Tuning a minibinder against a Methylobacterium thioesterase

The starting design is a helical minibinder of 92 residues, modelled against the strands and neighbouring loops of a PaaI family thioesterase from Methylobacterium.

Target sequence: MDGADDGKIYGADIPFARLCGIEALEVVEGRTRLRLELGPQHGNNLGIAHGGILCTLLDIAMGTVARLTAGRPVVTLDMQTRFLSPGHGLLLAEGRVTRAGQSILFCDAEIRDEAGRVVATATGVFKPVGAAGGPGDKGPGDEGPGAEGSAGRG

Starting binder sequence: SELEEELEEAEDELLDALEDVFDALEKDDDDFDEELIREVAQYFSRYSQLLLGYEDENGEKRFKEFKKKIKKRFKNYPAEDVEAFIKVFFPQ

Folding the sequences together gives this model.
């Protein structure tokens, strides 16, 4: 209901982002921005944000800025995360590309709470997939399956 | 010691894997073998576990020295590739 378009993140349909309640904000100075209002469903047994939701938010922030920079879908090859403070309330994640190449993008991201405290950070390696990777236009789905294995047909 | 010998071996293996990554980054074509990233991640995980065998300050000193060794070993590669990769896997 918050203007999110069925879980779309800068035009990409990410079902897991929709399931988690992650919403996109406008890009500022080349950084993707996401928000998440933490609810009981995001908590661990201590009542604070589960590390998994923080990892998800960081991964989507980095993968999205990598996708926007590359102009193609990307996959995560590696991600390293640090958990610095408990997460409560409204979280803001920002992702940015730290080095772009044709074959590999490096990104980092951070999550802050409303007070500006850094809740978690990450770095990651992303690889563009699909599209003009080769003469695979006789394969299934010329442009659609480049991002992933395509909708249900490997 | 056995820990020192294992750490030196792990460092050597990691340096060899990094060389393959930096060669591929410099080539920067669509054929980048993503398994190179996984191999570095695997060797880094082993290296990191061995560092836990040292006390905190000795492990940090050894880690800092290894980062310098990486920069020296790969000084003839594009510095921005080496620095960016170190930032991803050796953040500090």

The binder's first, second and fourth helices lie on target strands bearing Leu77, Arg99, Phe106 and Val125, while a binder loop meets the target's loop from Gly101 to Ile104. All structures and outcomes here are computed, not measured, and could be mistaken. Each variant mutates the parent, the best binder so far.

1. Problem: Binder Ile37, in helix 2, rests on target Leu77 and Val125. What would you expect from mutating isoleucine 37 to methionine? Solution: Expect weaker binding. The variant has no reliable modelled pose. Compact, branched isoleucine may fit this hydrophobic patch better than a longer side chain.

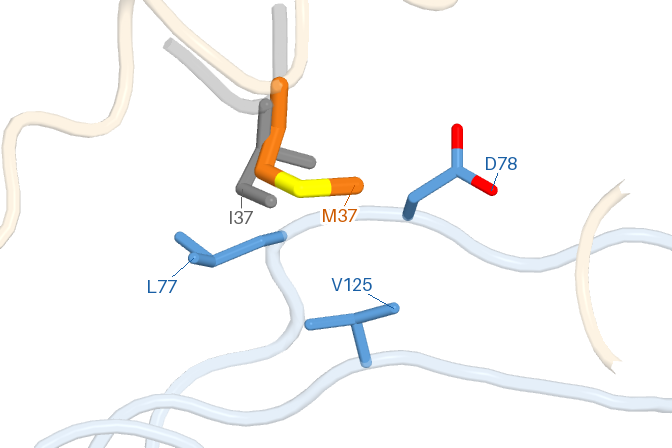
Isoleucine 37 to methionine near target Leu77, Asp78 and Val125, with the old side chain gray, the new one orange and target residues blue. Each close-up shows one of several predicted models, with close polar atoms joined by dashes; only those that persist from model to model count as bonds in the text.

2. Problem: The binder's loop residue Asp28 hydrogen-bonds to target Gln102 and Ser103, and Asp81 in helix 4 forms a salt bridge with target Arg99. With aspartate 28 to phenylalanine and aspartate 81 to glutamate, is binding stronger or weaker? Solution: Weaker, by prediction, with no dependable pose. Phenylalanine's ring cannot replace those hydrogen bonds, though either mutation could be responsible.

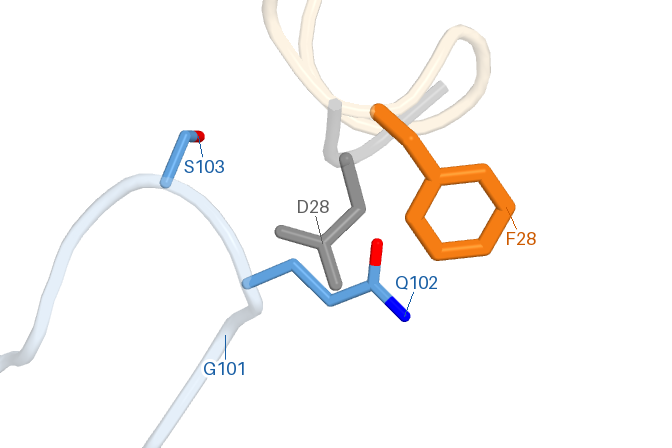
Aspartate 28 to phenylalanine beside target Gly101, Gln102 and Ser103.

3. Problem: Binder Phe32, in the loop, lies against target Ser103 and Ile104, while Glu80 in helix 4 grazes target Arg99. Would phenylalanine 32 to leucine with glutamate 80 to serine improve the binder? Solution: Probably not; it is predicted to be worse, and its placement is uncertain. Losing the broad ring may matter, as may losing a negative charge near arginine.

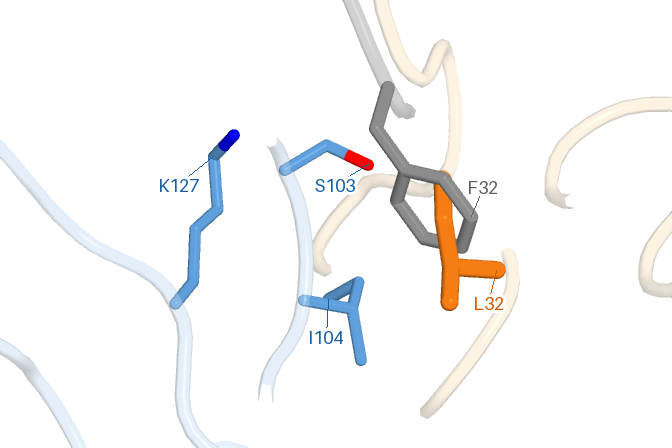
Phenylalanine 32 to leucine, overlaid on the parent's pose, near target Ser103, Ile104 and Lys127.

4. Problem: Binder Leu25, in helix 1, contacts target Ile104 and Phe106. Binder Val88, in helix 4, contacts target Phe106, Thr123 and Val125. Do leucine 25 to tyrosine and valine 88 to asparagine leave the target more firmly bound? Solution: No, less firmly, the prediction says. No convincing pose emerges. Both mutations bring polar groups to a largely hydrophobic surface, a possible cost.

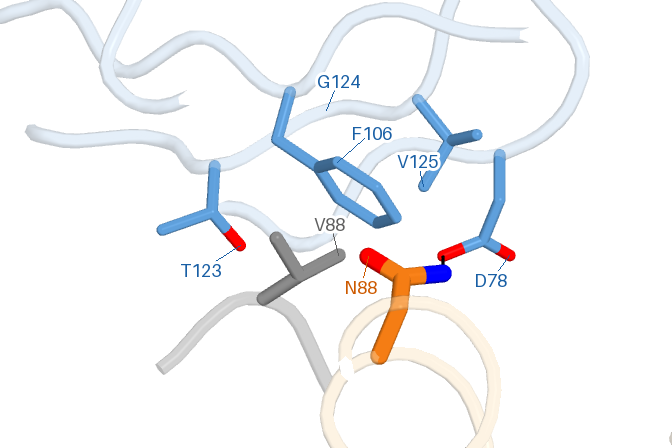
Valine 88 to asparagine near target Phe106, Thr123 and Val125.

5. Problem: The binder's terminal Gln92 brushes target Arg82. Can glutamine 92 to glutamate be regarded as beneficial? Solution: No, it is predicted to be inconsequential, and the parent stays. Glutamate makes no lasting target contact, perhaps because the chain end is too mobile to hold a salt bridge.

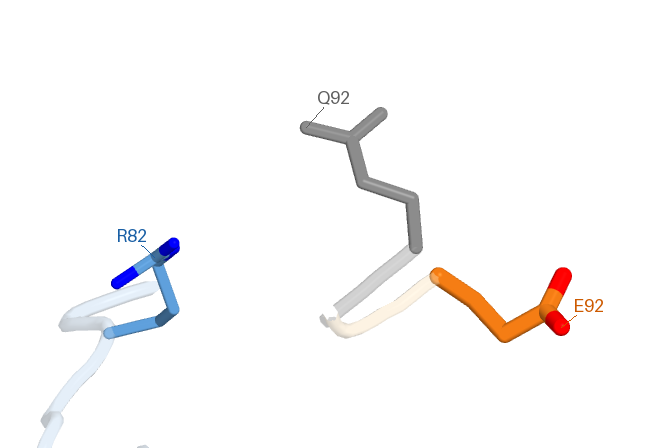
Glutamine 92 to glutamate near target Arg82.

6. Problem: Binder Leu25 sits on target Ile104 and Phe106, and the binder's loop residue Asp29 skims target Ser103. How do leucine 25 to isoleucine and aspartate 29 to histidine change affinity? Solution: They lower predicted affinity, leaving the pose unresolved. Branching nearer the backbone may spoil the fit at 25, but histidine's share is unknown.

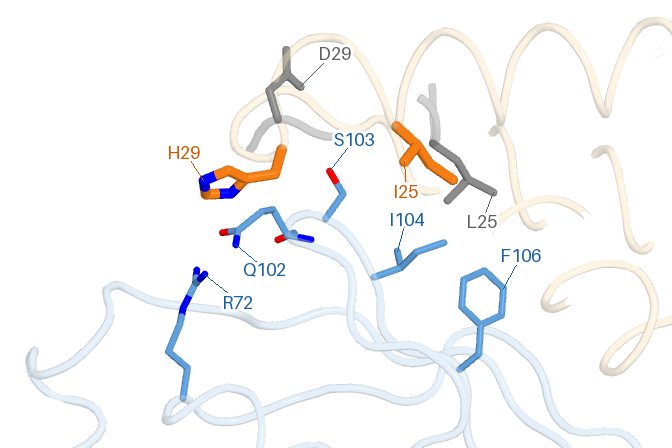
Leucine 25 to isoleucine and aspartate 29 to histidine near target Gln102, Ser103, Ile104 and Phe106.

7. Problem: Binder Glu34, in helix 2, leans on target Leu77 and Lys127, and binder Asp81 pairs with target Arg99. What would you expect from glutamate 34 to valine with aspartate 81 to tryptophan? Solution: Expect weaker binding, with no trustworthy pose. Each mutation removes an acid beside a basic target residue, and tryptophan's bulk may also interfere.

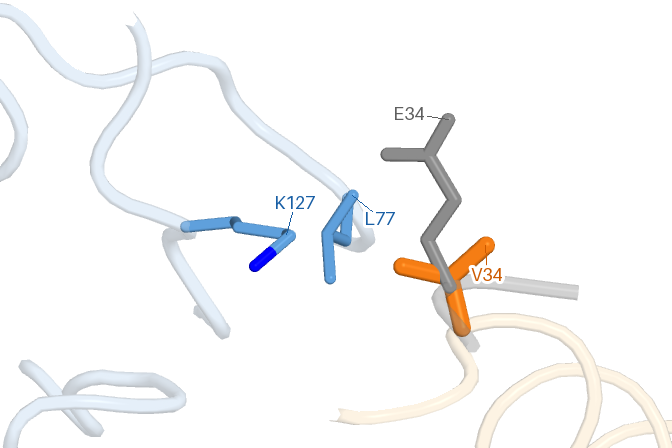
Glutamate 34 to valine beside target Leu77 and Lys127.

8. Problem: The binder's loop residue Asp30 lightly touches target Arg72, Gln102 and Lys127, and Ala41 in helix 2 grazes target Asp78. With aspartate 30 to leucine and alanine 41 to glutamate, is binding stronger or weaker? Solution: Weaker, as modelled, and the pose is doubtful. Charge could explain it, since an acid leaves a positive neighbourhood and another arrives beside Asp78.

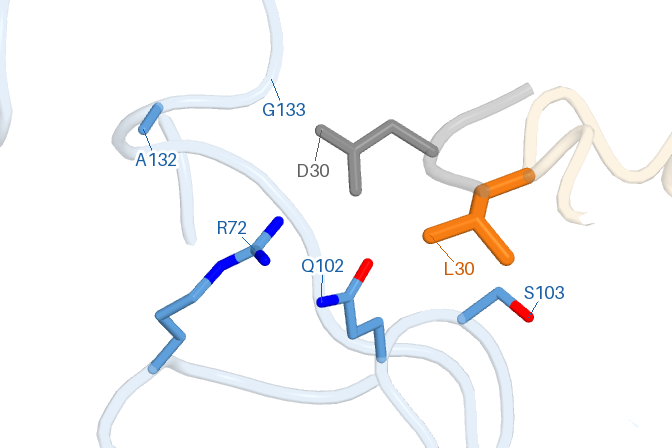
Aspartate 30 to leucine, overlaid on the parent's pose, near target Arg72, Gln102 and Ser103.

9. Problem: Binder Asp29 skims target Ser103, while Ala84 in helix 4 nestles against target Arg99 and Phe106. Would aspartate 29 to asparagine with alanine 84 to methionine improve the binder? Solution: Probably not; it computes as worse, without a settled pose. Methionine may need more room than is available, though the mutations cannot be separated.

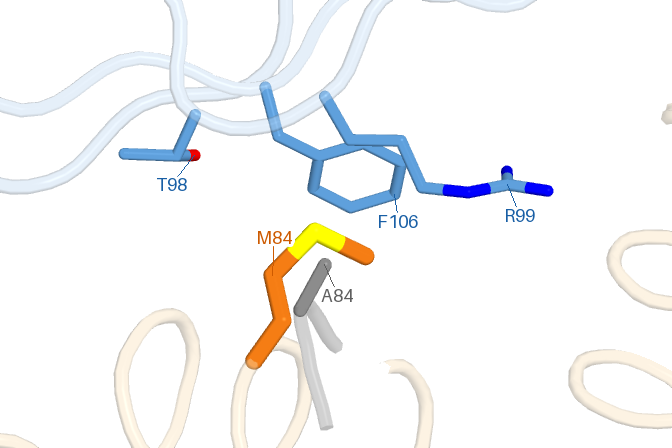
Alanine 84 to methionine near target Thr98, Arg99 and Phe106.

10. Problem: Binder Ala84 still faces target Arg99 and Phe106. Does alanine 84 to leucine alone leave the target more firmly bound? Solution: No, predicted binding is less firm, and no reliable pose is found. This isolates position 84 and suggests that the helix lies too close to the target for a large side chain.

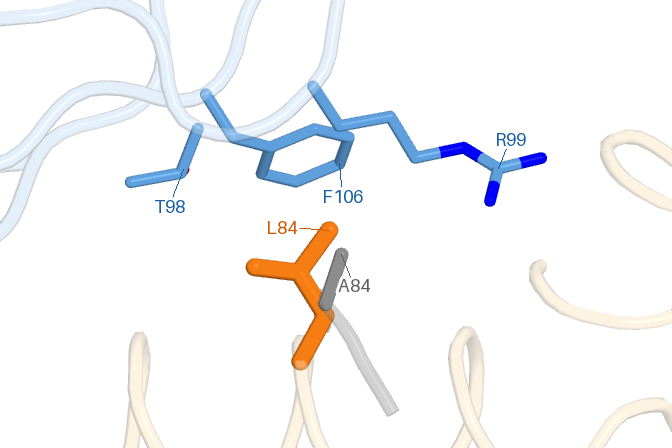
Alanine 84 to leucine near target Thr98, Arg99 and Phe106.

11. Problem: Binder Lys87, in helix 4, sits near the similarly charged target Arg96. Can lysine 87 to histidine be regarded as beneficial? Solution: Yes, it is predicted to help, and this variant becomes the parent. Histidine packs against target Thr98 and Asp108 and hydrogen-bonds to the latter. Being mostly uncharged, it probably also relieves repulsion from Arg96.

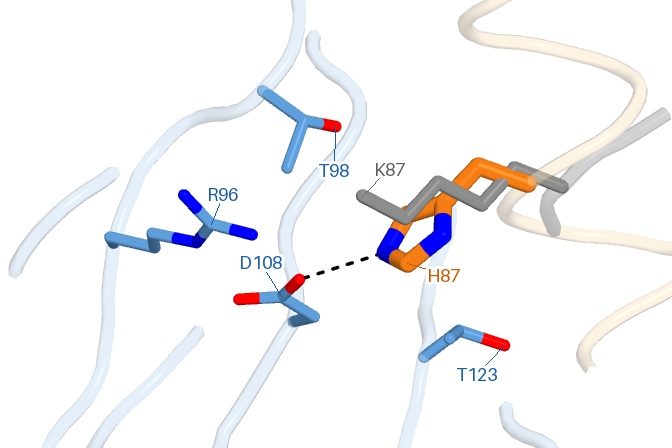
Lysine 87 to histidine among target Arg96, Thr98, Asp108 and Thr123.

12. Problem: Binder Glu34 rests on target Leu77, and binder Ala84 on target Arg99 and Phe106. How do glutamate 34 to leucine and alanine 84 to isoleucine change affinity? Solution: Predicted affinity falls sharply, and the placement is unreliable. Crowding at 84 again fits, although losing Glu34 may contribute.

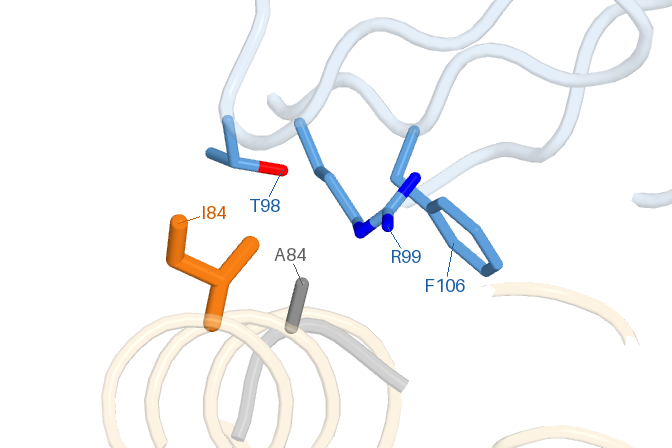
Alanine 84 to isoleucine near target Thr98, Arg99 and Phe106.

13. Problem: Binder Asp29 brushes target Gln102 and Ser103. Binder Val88 contacts target Phe106, Thr123 and Gly124, with a backbone hydrogen bond to Thr123. What would you expect from aspartate 29 to threonine with valine 88 to alanine? Solution: Expect much stronger binding; this is the new parent. Thr29 remains peripheral, Ala88 keeps the Phe106 contact and backbone bond, and binder Ile37 now reaches target Ile104. A smaller residue at 88 may let the binder settle closer, but neither mutation is tested alone.

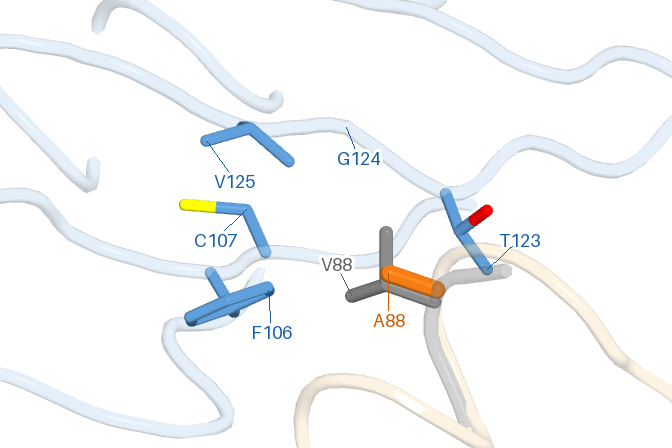
Valine 88 to alanine near target Phe106, Thr123, Gly124 and Val125.

14. Problem: Binder Ile37 now contacts target Leu77, Ile104 and Val125, while binder Gln92 grazes target Arg82. With isoleucine 37 to phenylalanine and glutamine 92 to glutamate, is binding stronger or weaker? Solution: Far weaker, by prediction, with no credible pose. Glu92 made little difference earlier, so suspicion falls on the ring at 37, which may overfill the site.

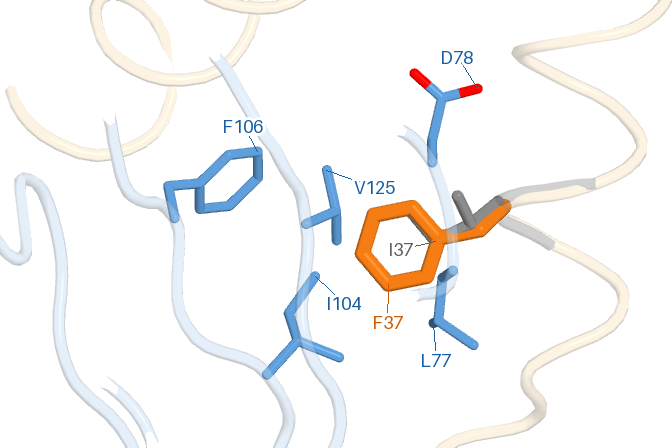
Isoleucine 37 to phenylalanine, overlaid on the parent's pose, near target Leu77, Ile104 and Val125.

15. Problem: Binder Arg38, in helix 2, has no persistent target contact. Would arginine 38 to tyrosine improve the binder? Solution: Probably not; predicted binding looks unchanged, and the parent stays. Tyrosine does reach target Leu77, but this extra contact apparently adds little.

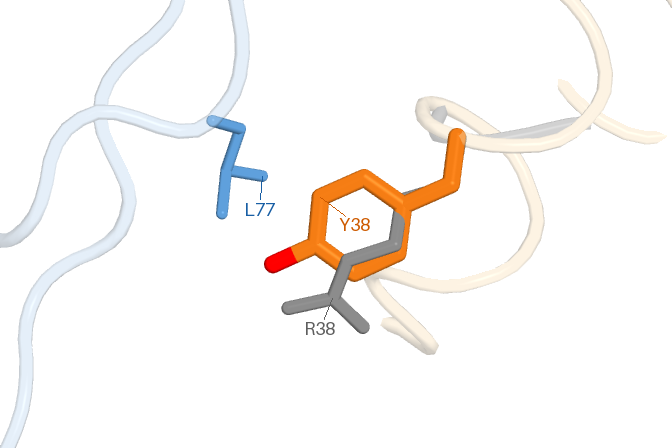
Arginine 38 to tyrosine beside target Leu77.

16. Problem: Binder Ala41 grazes target Asp78, and binder His87 touches target Thr123 and hydrogen-bonds to target Asp108. Do alanine 41 to glycine and histidine 87 to lysine leave the target more firmly bound? Solution: No, less firmly, as modelled. Lysine forms a salt bridge with Asp108, and binder Glu80 gains contact with target Arg99, but the like charges of Lys87 and target Arg96 meet again. That repulsion may outweigh the gains, and glycine, which makes no lasting contact, may loosen helix 2.

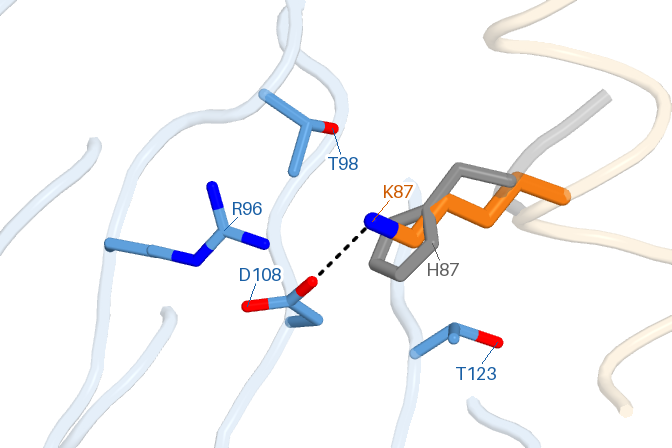
Histidine 87 to lysine among target Arg96, Thr98, Asp108 and Thr123.

17. Problem: Binder Leu25 contacts target Arg99, Ile104 and Phe106, and binder Phe32 covers target Ser103 and Ile104. Can leucine 25 to tyrosine with phenylalanine 32 to tyrosine be regarded as beneficial? Solution: No, the pair is predicted to be highly detrimental, and the pose is uncertain. The hydrophobic surface around Ile104 may not accommodate the added bulk or hydroxyls.

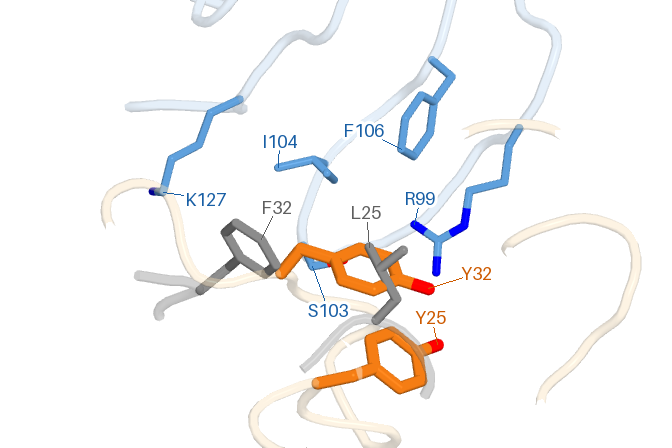
Leucine 25 and phenylalanine 32 to tyrosine, overlaid on the parent's pose, near target Arg99, Ser103, Ile104 and Phe106.

18. Problem: In helix 4, binder Asp81 forms a salt bridge with target Arg99, and binder Phe89 rests on target Asp78 and Val125. How do aspartate 81 to asparagine and phenylalanine 89 to tyrosine change affinity? Solution: They raise predicted affinity, and both are kept. Asn81 hydrogen-bonds to Arg99, while Tyr89 hydrogen-bonds to Asp78 and packs against it and target Gln80. Binder Phe85 loses contact with target Phe106, as does binder His87 with target Thr123. Tyrosine's hydroxyl plausibly suits this polar spot, though the credit cannot be divided.

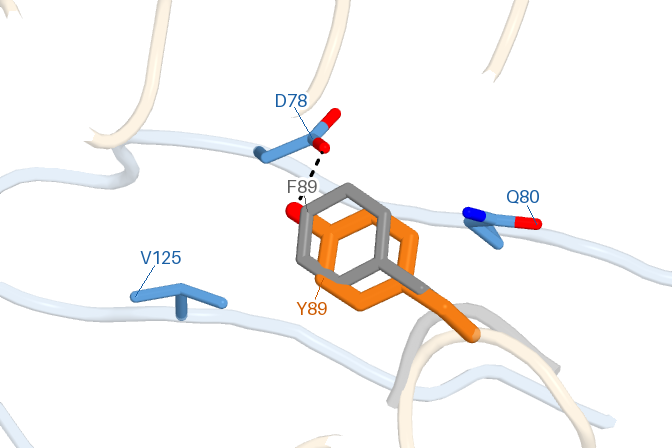
Phenylalanine 89 to tyrosine near target Asp78, Gln80 and Val125.

This variant is the best overall, with a confidently modelled interface and far better predicted binding than the start. It carries Thr29, Asn81, His87, Ala88 and Tyr89.

Final binder sequence: SELEEELEEAEDELLDALEDVFDALEKDTDDFDEELIREVAQYFSRYSQLLLGYEDENGEKRFKEFKKKIKKRFKNYPAENVEAFIHAYFPQ

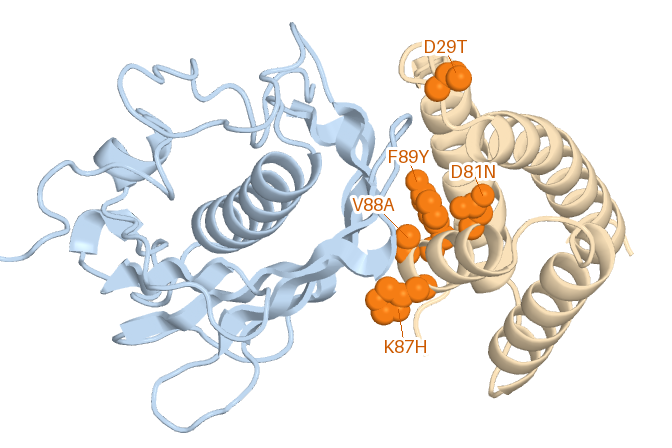
The final complex, with the target pale blue, the binder pale orange and side chains that differ from the start as orange spheres.

The predictions favor covering the target's hydrophobic Leu77, Ile104, Phe106 and Val125 with binder Leu25, Phe32 and Ile37, and with small alanines at 84 and 88. Around this core they favor matched polar groups: binder Asp28 for target Gln102, Ser103 and Arg99, Asn81 for Arg99, His87 for Asp108, and Tyr89 for Asp78. The single mutations argue against leucine at 84, methionine at 37 and lysine at 87, near target Arg96. Paired mutations suggest, less securely, avoiding other bulky residues at 25, 37 and 84, and keeping the acids at binder positions 28, 30 and 34. The changes tried at 38 and 92 offer no clear predicted gain.